Interviewer: Arginine recurs all along the mostly helical site on this target, a MarR family transcriptional regulator. The target sequence is: MKPRDVDPTDVRVLERNYDYAQKNVWLLAMWYECETKRMVELLAKHGIELSRNDRRQFGAYYRSLQRSREM

The starting binder is an antibody Fv: VH: QVQLVQSGAEVKKPGASVKVSCKASGYTFIDYDINWVRQAPGQGLEWMGWIFPERGKANYAQKVQGRVTMTADTSTSTAYMDLRSLRSDDTAVYYCARDGEYEFGEVIQVWGQGTTVTVSS VL: DIVMTQTPLSLSVTPGQPASISCKSSQSLLSPNGINNLYWYLQKPGQPPQLLIYKASNRFSGVPDRFSGSGSGTDFTLKISRVEAEDVGIYYCMQDLNETSTFGQGTKVEIK

In silico complex, binder last:
């Protein structure tokens, strides 16, 4: 399963899968067979809040993507 | 150039409250959590909690839960730690600290200079 | 909360000799992605703490290569291959696995 194949799906499905991945973007990306960077982009696109640990790893990138979308 | 500058020393009586400020500069304030860590005289470091400025979301160490409020003012890039019902064992140096972004960005580690809070009767 | 236990609590080291500090956690710090959520800090006299090692084994920018971190799960070690006078201070391990952080008790390193 690839992120592109899931991207048009219900945001609640993606949030649920993030929870199943223990709110870990790296594990979620492995599940979807995509790069971690692309998974962060998908979560940012849908406004899904990162866990504290993921914010420490990816937070600035996530925020920059949200700022780009608002412009 | 990343800098955290804290408010000045405080002397308080038991039962009072203290509010320490932490002004950030040199980076995008809302992108990073601010952590608060204290150190009693001659003791080790004790983590107190974090504030995520973008959402105003905070989480606190169990020992101070119910007595602490951490806030952020994004218009001034300033984080605050408000500790209530002070006791003598709250006497400590209080630090704010920012680190993170270990995967895609530069690892940045910054601590404020510390704020001494003395609680004495 | 995850308890972090450091040993020894104090070291007195002859300059140029190695030092080793142990840090043990009450729970595994290994996250699902294979990263150990363990950090080492040095607090020099009169200063705020400074980061030495992140994710168990990565040296922070500007940290000399005489510092090395190792370990996984619950058992971690900081080694200084040749202790210098500037390495004096209190060393802390810290975990940030989930929503909270905890520090070890600290290890005071002094020069004989």
């Amino acid at each position: 399963m690839k992120p592109r194949d899931v991207d048009p799906t219900d945001v609640r499905v993606l949030e649920r899968n993030y929870d199943y991945a223990q709110k870990n973007v790296w594990l979620l990306a492995m599940w979807y067979e995509c790069e971690t960077k692309r998974m962060v982009e998908l979560l940012a696109k849908h406004g899904i809040e990162l866990s504290r640990n993921d914010r420490r790893q990816f937070g600035a990138y996530y925020r920059s993507l949200q700022r780009s979308r608002e412009m | 150039q990343v800098q955290l500058v804290q408010s000045g020393a405080e002397v308080k009586k038991p039962g009072a409250s203290v509010k320490v400020s932490c002004k950030a500069s040199g980076y995008t304030f809302i992108d990073y959590d601010i952590n608060w860590v204290r150190q009693a005289p001659g003791q080790g470091l004790e983590w107190m909690g974090w504030i995520f400025p973008e959402r105003g979301k905070a989480n606190y160490a169990q020992k101070v839960q119910g007595r602490v409020t951490m806030t952020a003012d994004t218009s001034t890039s300033t984080a605050y730690m408000d500790l209530r019902s002070l006791r003598s064992d709250d006497t400590a140096v209080y630090y704010c600290a920012r680190d993170g972004e270990y995967e895609f960005g530069e690892v940045i580690q910054v601590w404020g200079q510390g704020t001494t809070v003395t609680v004495s009767s | 909360d995850i308890v972090m236990t450091q040993t020894p609590l104090s070291l007195s080291v002859t300059p140029g000799q190695p030092a080793s500090i142990s840090c043990k956690s009450s729970q595994s710090l290994l996250s699902p992605n294979g990263i150990n959520n363990l950090y080492w800090y040095l607090q020099k006299p009169g200063q705020p703490p400074q980061l030495l090692i992140y994710k168990a084994s990565n040296r922070f920018s500007g940290v000399p290569d005489r510092f090395s971190g190792s370990g996984s799960g619950t058992d971690f070690t900081l080694k200084i291959s040749r202790v210098e006078a500037e390495d004096v201070g209190i060393y802390y391990c810290m975990q940030d696995l989930n929503e909270t952080s905890t520090f070890g008790q600290g290890t005071k390193v002094e020069i004989k």

Designer: Every structure and outcome here is computed, with nothing measured in a lab. H: and L: mark the binder's heavy and light chains, and unprefixed residues are the target's. Numbering runs sequentially along each chain.

Interviewer: Do H:Y102Q, L:K55S and L:S101Y together strengthen or weaken the predicted complex?

Designer: They weaken it. In the parent sequence, meaning the best design so far, H:Y102 lies against R56 and Q57, L:K55 grazes Q57, and L:S101 hydrogen-bonds to R52. The variant has no reliable pose, so I can't single out a cause.

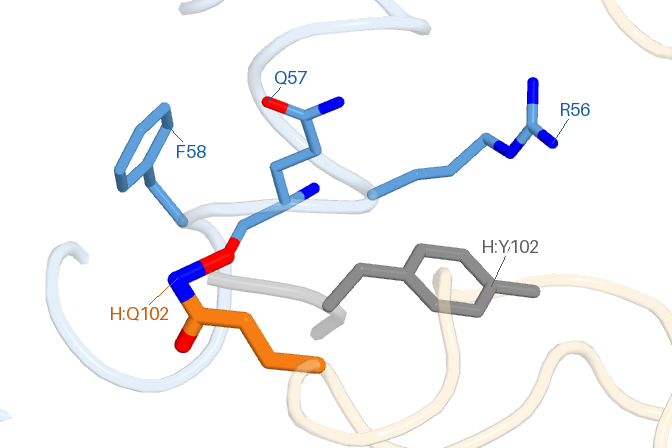
H:Y102Q near R56, Q57 and F58, with the old side chain gray, the new one orange and target residues blue. Here and below, any dashes link polar atoms that lie close in one sampled model; the text follows the consensus of the predictions, so the two can differ.

Interviewer: Is the design with H:R55I, H:G100N and H:Y102F an improvement in predicted binding?

Designer: No, it's on par. H:I55 gives up a salt bridge to E49 but also removes a positive charge near R63, effects that may cancel. H:F102 keeps the backbone hydrogen bond to R56, and H:N100 only brushes the target.

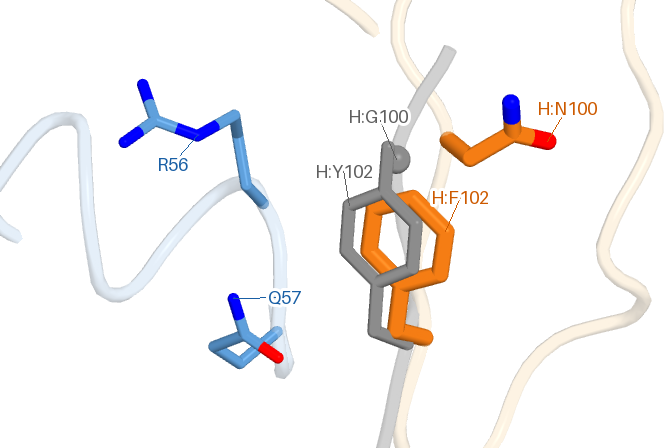
H:Y102F and H:G100N beside R56 and Q57.

Interviewer: What do H:Y32R, L:P32L and L:L97F do to predicted affinity?

Designer: They leave it about the same. Originally H:Y32 rests on A60, L:P32 rests on L27, and L:L97 skims N53. The new pose is uncertain, so contacts don't explain this result.

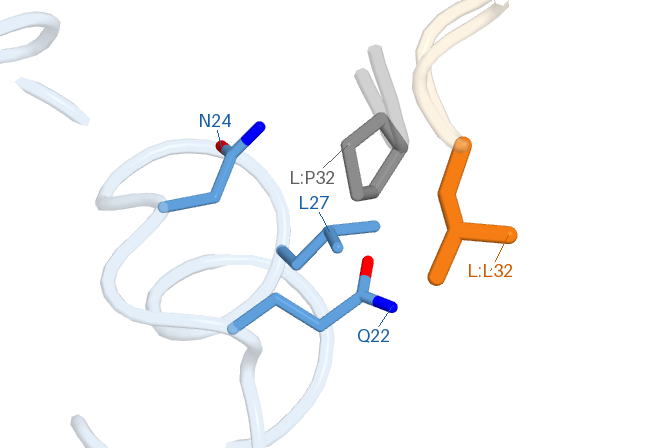
L:P32L with Q22, N24 and L27.

Interviewer: Does the design with H:D33H and L:N33T retain, exceed or fall short of the parent sequence's modelled binding?

Designer: It falls short. H:D33 in the parent forms a salt bridge with R55, and L:N33 sits against W26. The variant can't be placed confidently, but losing a negative charge beside arginine is a plausible cost.

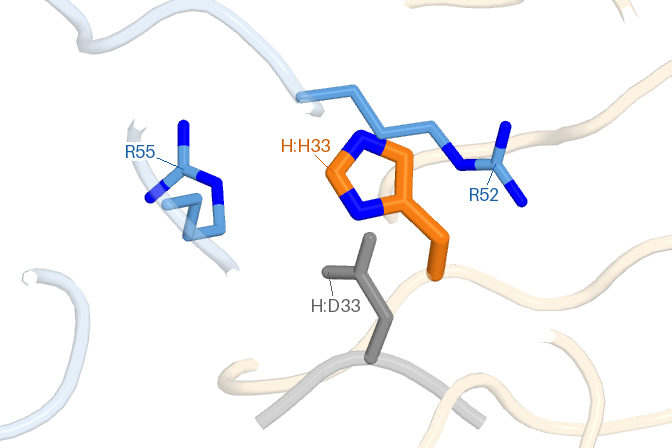
H:D33H with R52 and R55.

Interviewer: Is the modelled complex stronger or weaker with H:Y32R, L:L97Y and L:S101T?

Designer: Neither, so the starting sequence remains the parent. H:R32 loses the A60 contact, L:Y97 grazes Q22 and N53, and L:T101 merely brushes R52, where serine makes a hydrogen bond. Those original contacts appear dispensable here.

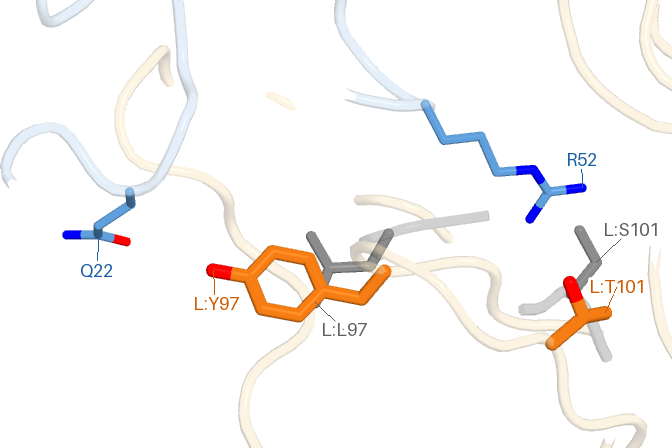
L:L97Y and L:S101T near Q22 and R52.

Interviewer: Is H:F52W expected to improve on the parent sequence's binding?

Designer: Yes, and it is carried forward. Phenylalanine in this CDR-H2 position lies against R55, while the larger tryptophan ring reaches E49 too. The pose shifts, and H:E106 gains contacts with R56 and Q57. The benefit may come from both the broader ring and the repositioning.

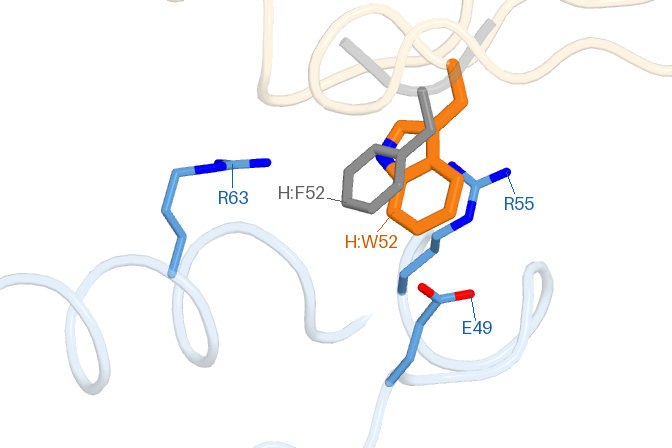
H:F52W among E49, R55 and R63.

Interviewer: What happens to computed affinity with H:D99S and L:D96S?

Designer: It drops sharply. In the parent sequence, each of these CDR3 aspartates forms salt bridges with R52 and R56. Serine can hydrogen-bond but cannot balance arginine's charge, which probably explains the loss, though no dependable pose emerges.

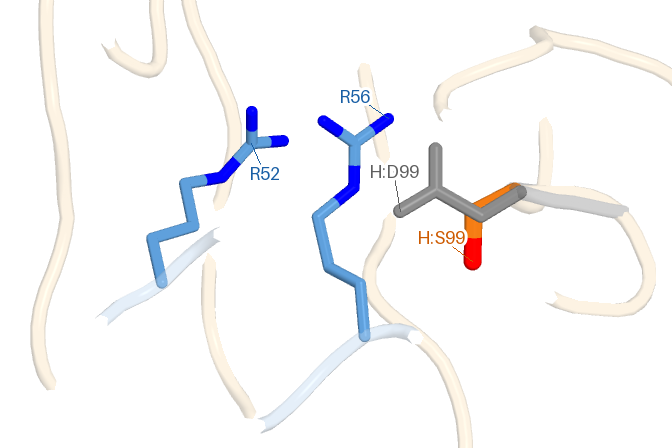
H:D99S with R52 and R56, the variant laid onto the earlier design's pose.

Interviewer: With H:D31Y, H:Y102Q and H:V107G, does predicted binding match, exceed or trail the parent sequence's?

Designer: It exceeds it, and all three swaps stay. The pose shifts again. Where H:Y102 leans on Q57, H:Q102 lies along R55, R56 and G59, makes backbone hydrogen bonds with G59 and A60, and hydrogen-bonds to R63. H:Y31 packs against R63 in place of a salt bridge, H:E54 loses its own bridge to R63, and H:G107 remains peripheral.

H:Y102Q also appears in the first design, with the opposite outcome, so the accompanying swaps or the background seem to matter.

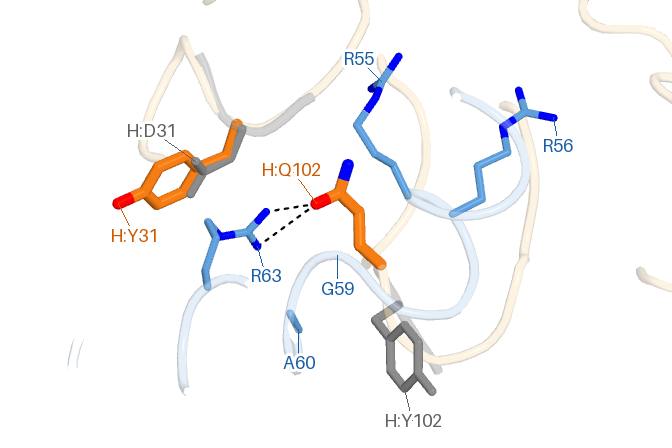
H:Y102Q and H:D31Y with R55, R56, G59, A60 and R63, the old binder laid onto the new pose.

Interviewer: Do H:E103S and L:I35Y tighten or loosen the predicted complex?

Designer: They do neither. H:S103 keeps glutamate's hydrogen bond to R56, which runs between backbones and so needs no particular side chain. L:Y35 loses only a glancing touch on Q57.

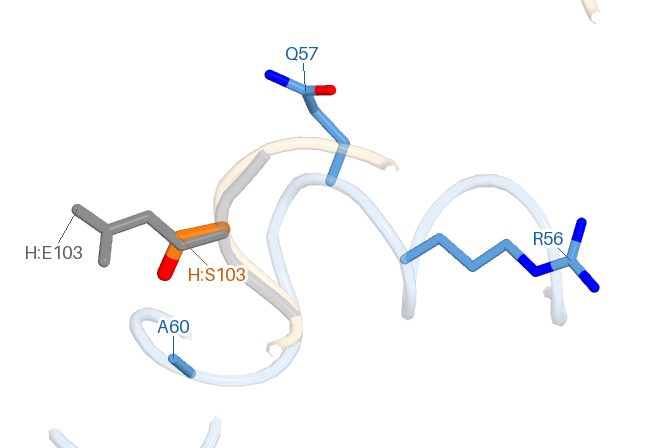
H:E103S near R56, Q57 and A60.

Interviewer: Is H:I30T a step forward for modelled binding?

Designer: No, it's level with the parent sequence. Neither residue makes a lasting target contact in this pose, so the added hydroxyl presumably has little to act on.

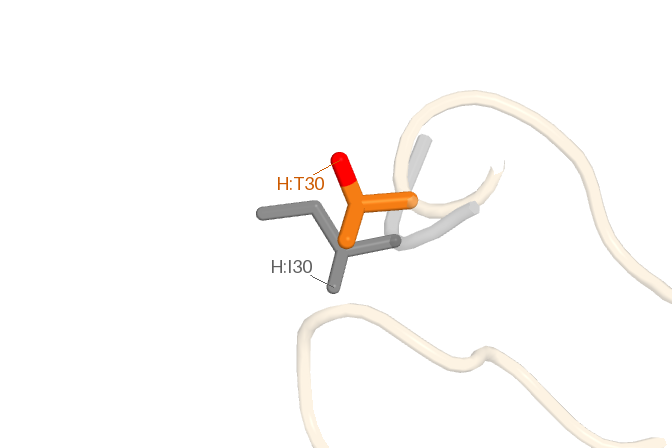
H:I30T, with no target residue close enough to draw.

Interviewer: How do H:D99L, H:G105P and L:P32S affect expected affinity?

Designer: They reduce it greatly. Leucine cannot replace the salt bridges from H:D99 to R52 and R56. Proline restricts the backbone where H:G105 hydrogen-bonds to R56, and serine replaces the ring resting on L27. With no trustworthy pose the blame is uncertain, but both designs that remove H:D99 fare badly.

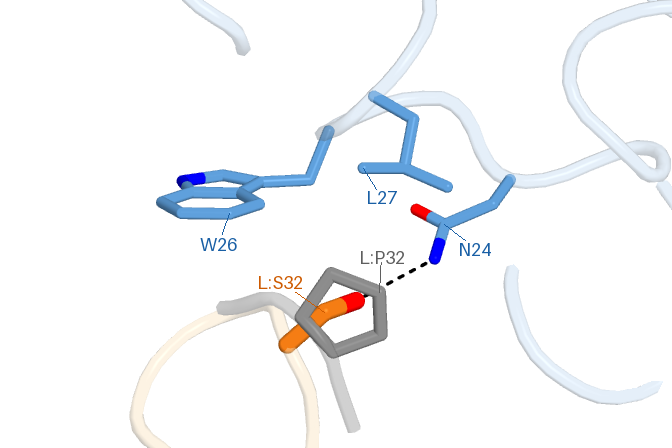
L:P32S with N24, W26 and L27.

Interviewer: Does L:P32H alone retain, exceed or fall short of the parent sequence's predicted binding?

Designer: It retains it. Histidine only skims N24 and L27, so proline's closer fit against L27 seems to contribute little. The parent sequence is unchanged.

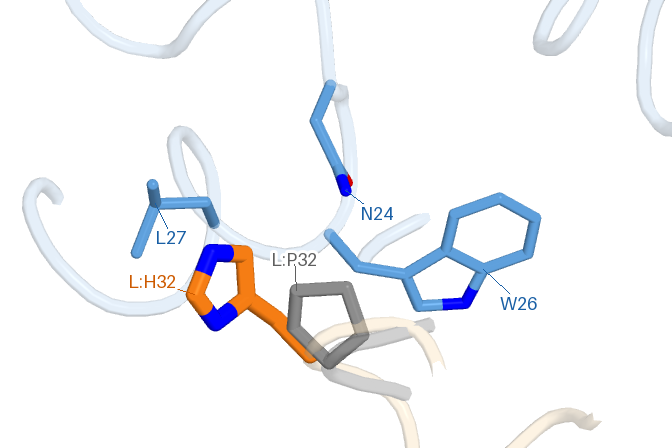
L:P32H with N24, W26 and L27.

Interviewer: Do H:E103G and L:S31G strengthen or weaken the computed complex?

Designer: They strengthen it, giving a new parent sequence. H:G103 keeps the backbone bond to R56, while neighbouring H:Q102 gains hydrogen bonds to the backbone of R55 and A60. The bonds from H:G105 to R56 and L:K55 to Q57 disappear. Glycine's flexibility may let CDR-H3 settle differently, although L:G31, which has no stable target contact, could help indirectly.

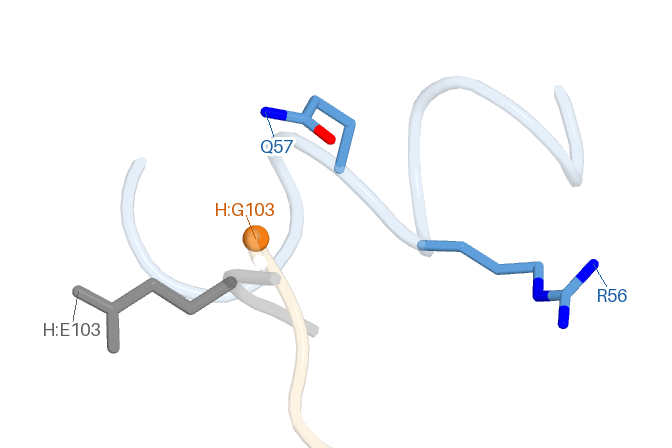
H:E103G beside R56 and Q57.

Interviewer: Is the design with H:D33Q, H:K57R and H:I108Y predicted to be a better binder?

Designer: No, it's a large step backward. In the parent sequence, H:D33 pairs with R52 and R55, H:K57 pairs with E49, and H:I108 hardly reaches R56. H:K57R preserves its charge while H:D33Q removes one, so I suspect the latter. The pose is unresolved, however, and the bulky tyrosine could also interfere.

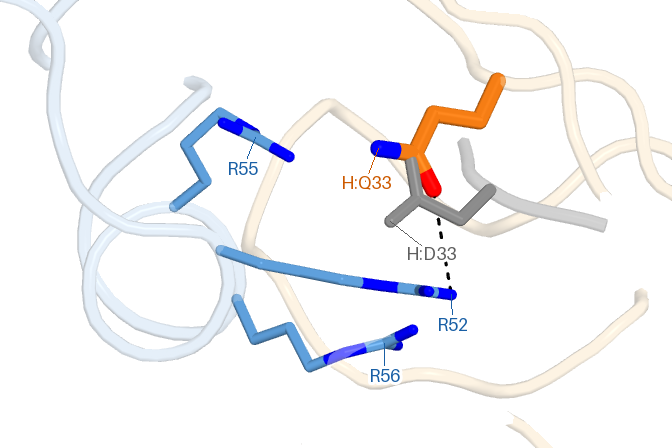
H:D33Q with R52, R55 and R56.

Interviewer: What do H:G105Q, L:T100P and L:S101D do to modelled affinity?

Designer: They raise it, and all are kept. None of the three old residues has a steady hold on the target. Now H:Q105 lies against Q57 and hydrogen-bonds to it, and L:D101 forms a salt bridge with R52, while L:P100 stays out of steady contact. R52 also gains L:E99 as a partner and loses H:D33 and H:D99, so its salt bridges move toward CDR-L3. Either that exchange or the Q57 contact could explain the gain.

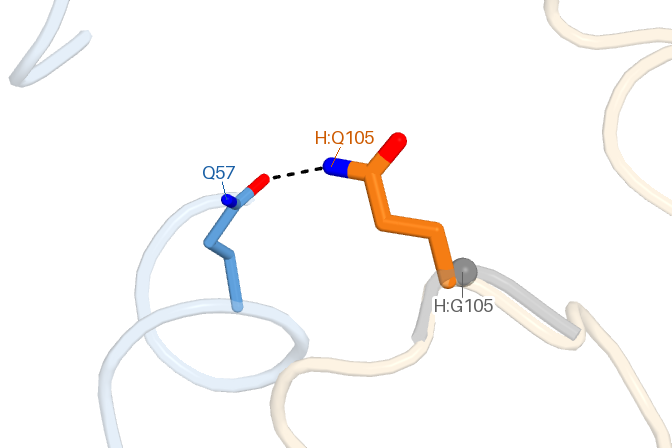
H:G105Q beside Q57.

Interviewer: Does H:F104L match, beat or trail the parent sequence in computed binding?

Designer: It matches it and isn't adopted. H:F104 packs against the target in the starting pose, but by now neither it nor leucine makes a consistent contact.

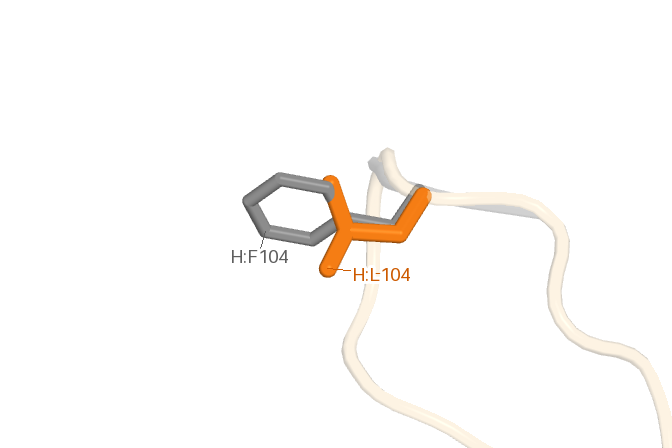
H:F104L, with no target residue near enough to show.

Interviewer: Is the predicted complex stronger or weaker with H:W52F and L:D101Y?

Designer: Much weaker. These swaps shrink the ring spanning E49 and R55 and remove a charge paired with R52. The variant has no clear placement, but the earlier gain from H:F52W suggests that reversing it accounts for some of the loss.

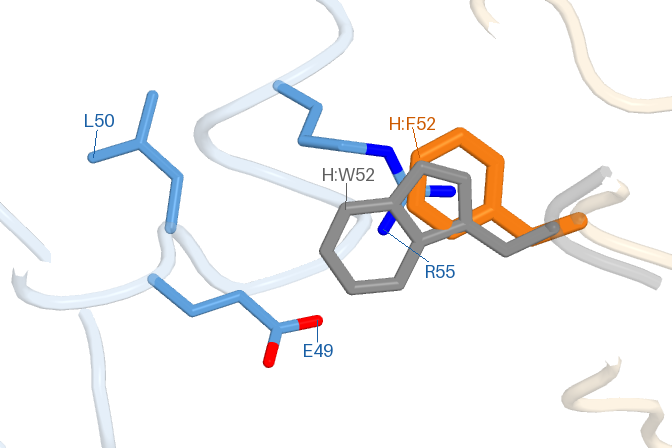
H:W52F with E49, L50 and R55.

Interviewer: Does H:Q102Y improve on the parent sequence's expected binding?

Designer: No, it's a step backward. Tyrosine lies along R55, R56, G59 and A60 and hydrogen-bonds to R55, but lacks glutamine's bonds to R63 and the A60 backbone. In this pose, an amide that both donates and accepts hydrogen bonds seems more useful than extra aromatic surface.

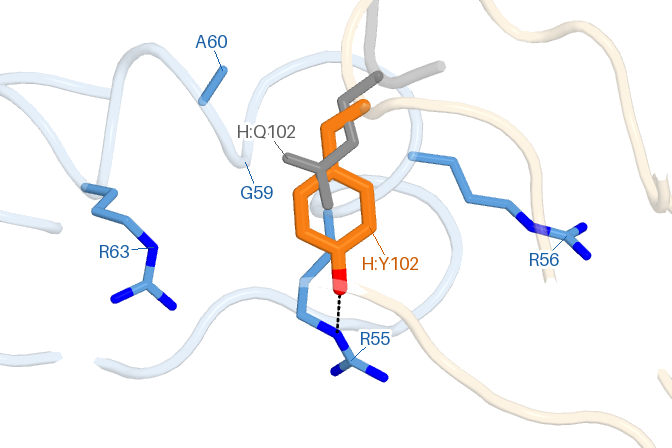
H:Q102Y among R55, R56, G59, A60 and R63.

Interviewer: Which design comes out best overall?

Designer: The one carrying H:D31Y, H:F52W, H:Y102Q, H:E103G, H:G105Q, H:V107G, L:S31G, L:T100P and L:S101D. Its predicted binding is far better than the starting design's, with moderate confidence in the interface. Its sequence is: VH: QVQLVQSGAEVKKPGASVKVSCKASGYTFIYYDINWVRQAPGQGLEWMGWIWPERGKANYAQKVQGRVTMTADTSTSTAYMDLRSLRSDDTAVYYCARDGEQGFQEGIQVWGQGTTVTVSS VL: DIVMTQTPLSLSVTPGQPASISCKSSQSLLGPNGINNLYWYLQKPGQPPQLLIYKASNRFSGVPDRFSGSGSGTDFTLKISRVEAEDVGIYYCMQDLNEPDTFGQGTKVEIK

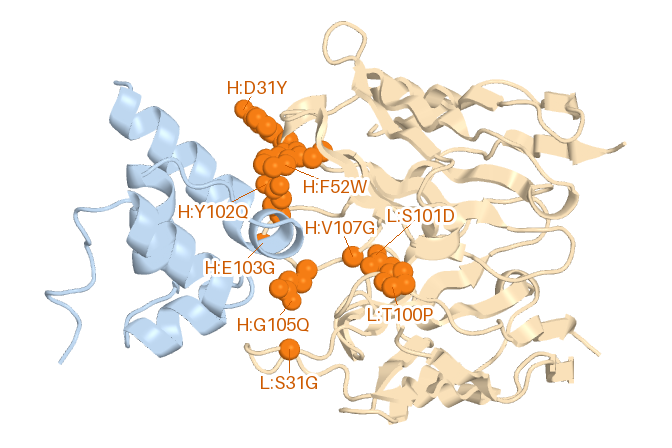
The whole final complex, with the target pale blue, the binder pale orange and side chains that differ from the start as orange spheres.

Interviewer: What does this target want from a binder?

Designer: The predictions favor acidic side chains facing its arginines: H:D33 for R55, H:D99 and L:D96 for R56, and L:E99 and L:D101 for R52. They also favor a broad aromatic ring, H:W52, across E49 and R55, and a polar amide, H:Q102, along the helix. Those two have support from single swaps. The flexible H:G103, the Q57 partner H:Q105 and the R63 partner H:Y31 arrive in groups, so their individual worth is less certain.

Swaps at H:I30, H:F104 and L:P32 make little difference alone. The changes to avoid are shrinking H:W52, returning H:Q102 to tyrosine and, above all, neutralizing the aspartates facing R52, R55 and R56, since every design that does so is predicted to bind less well.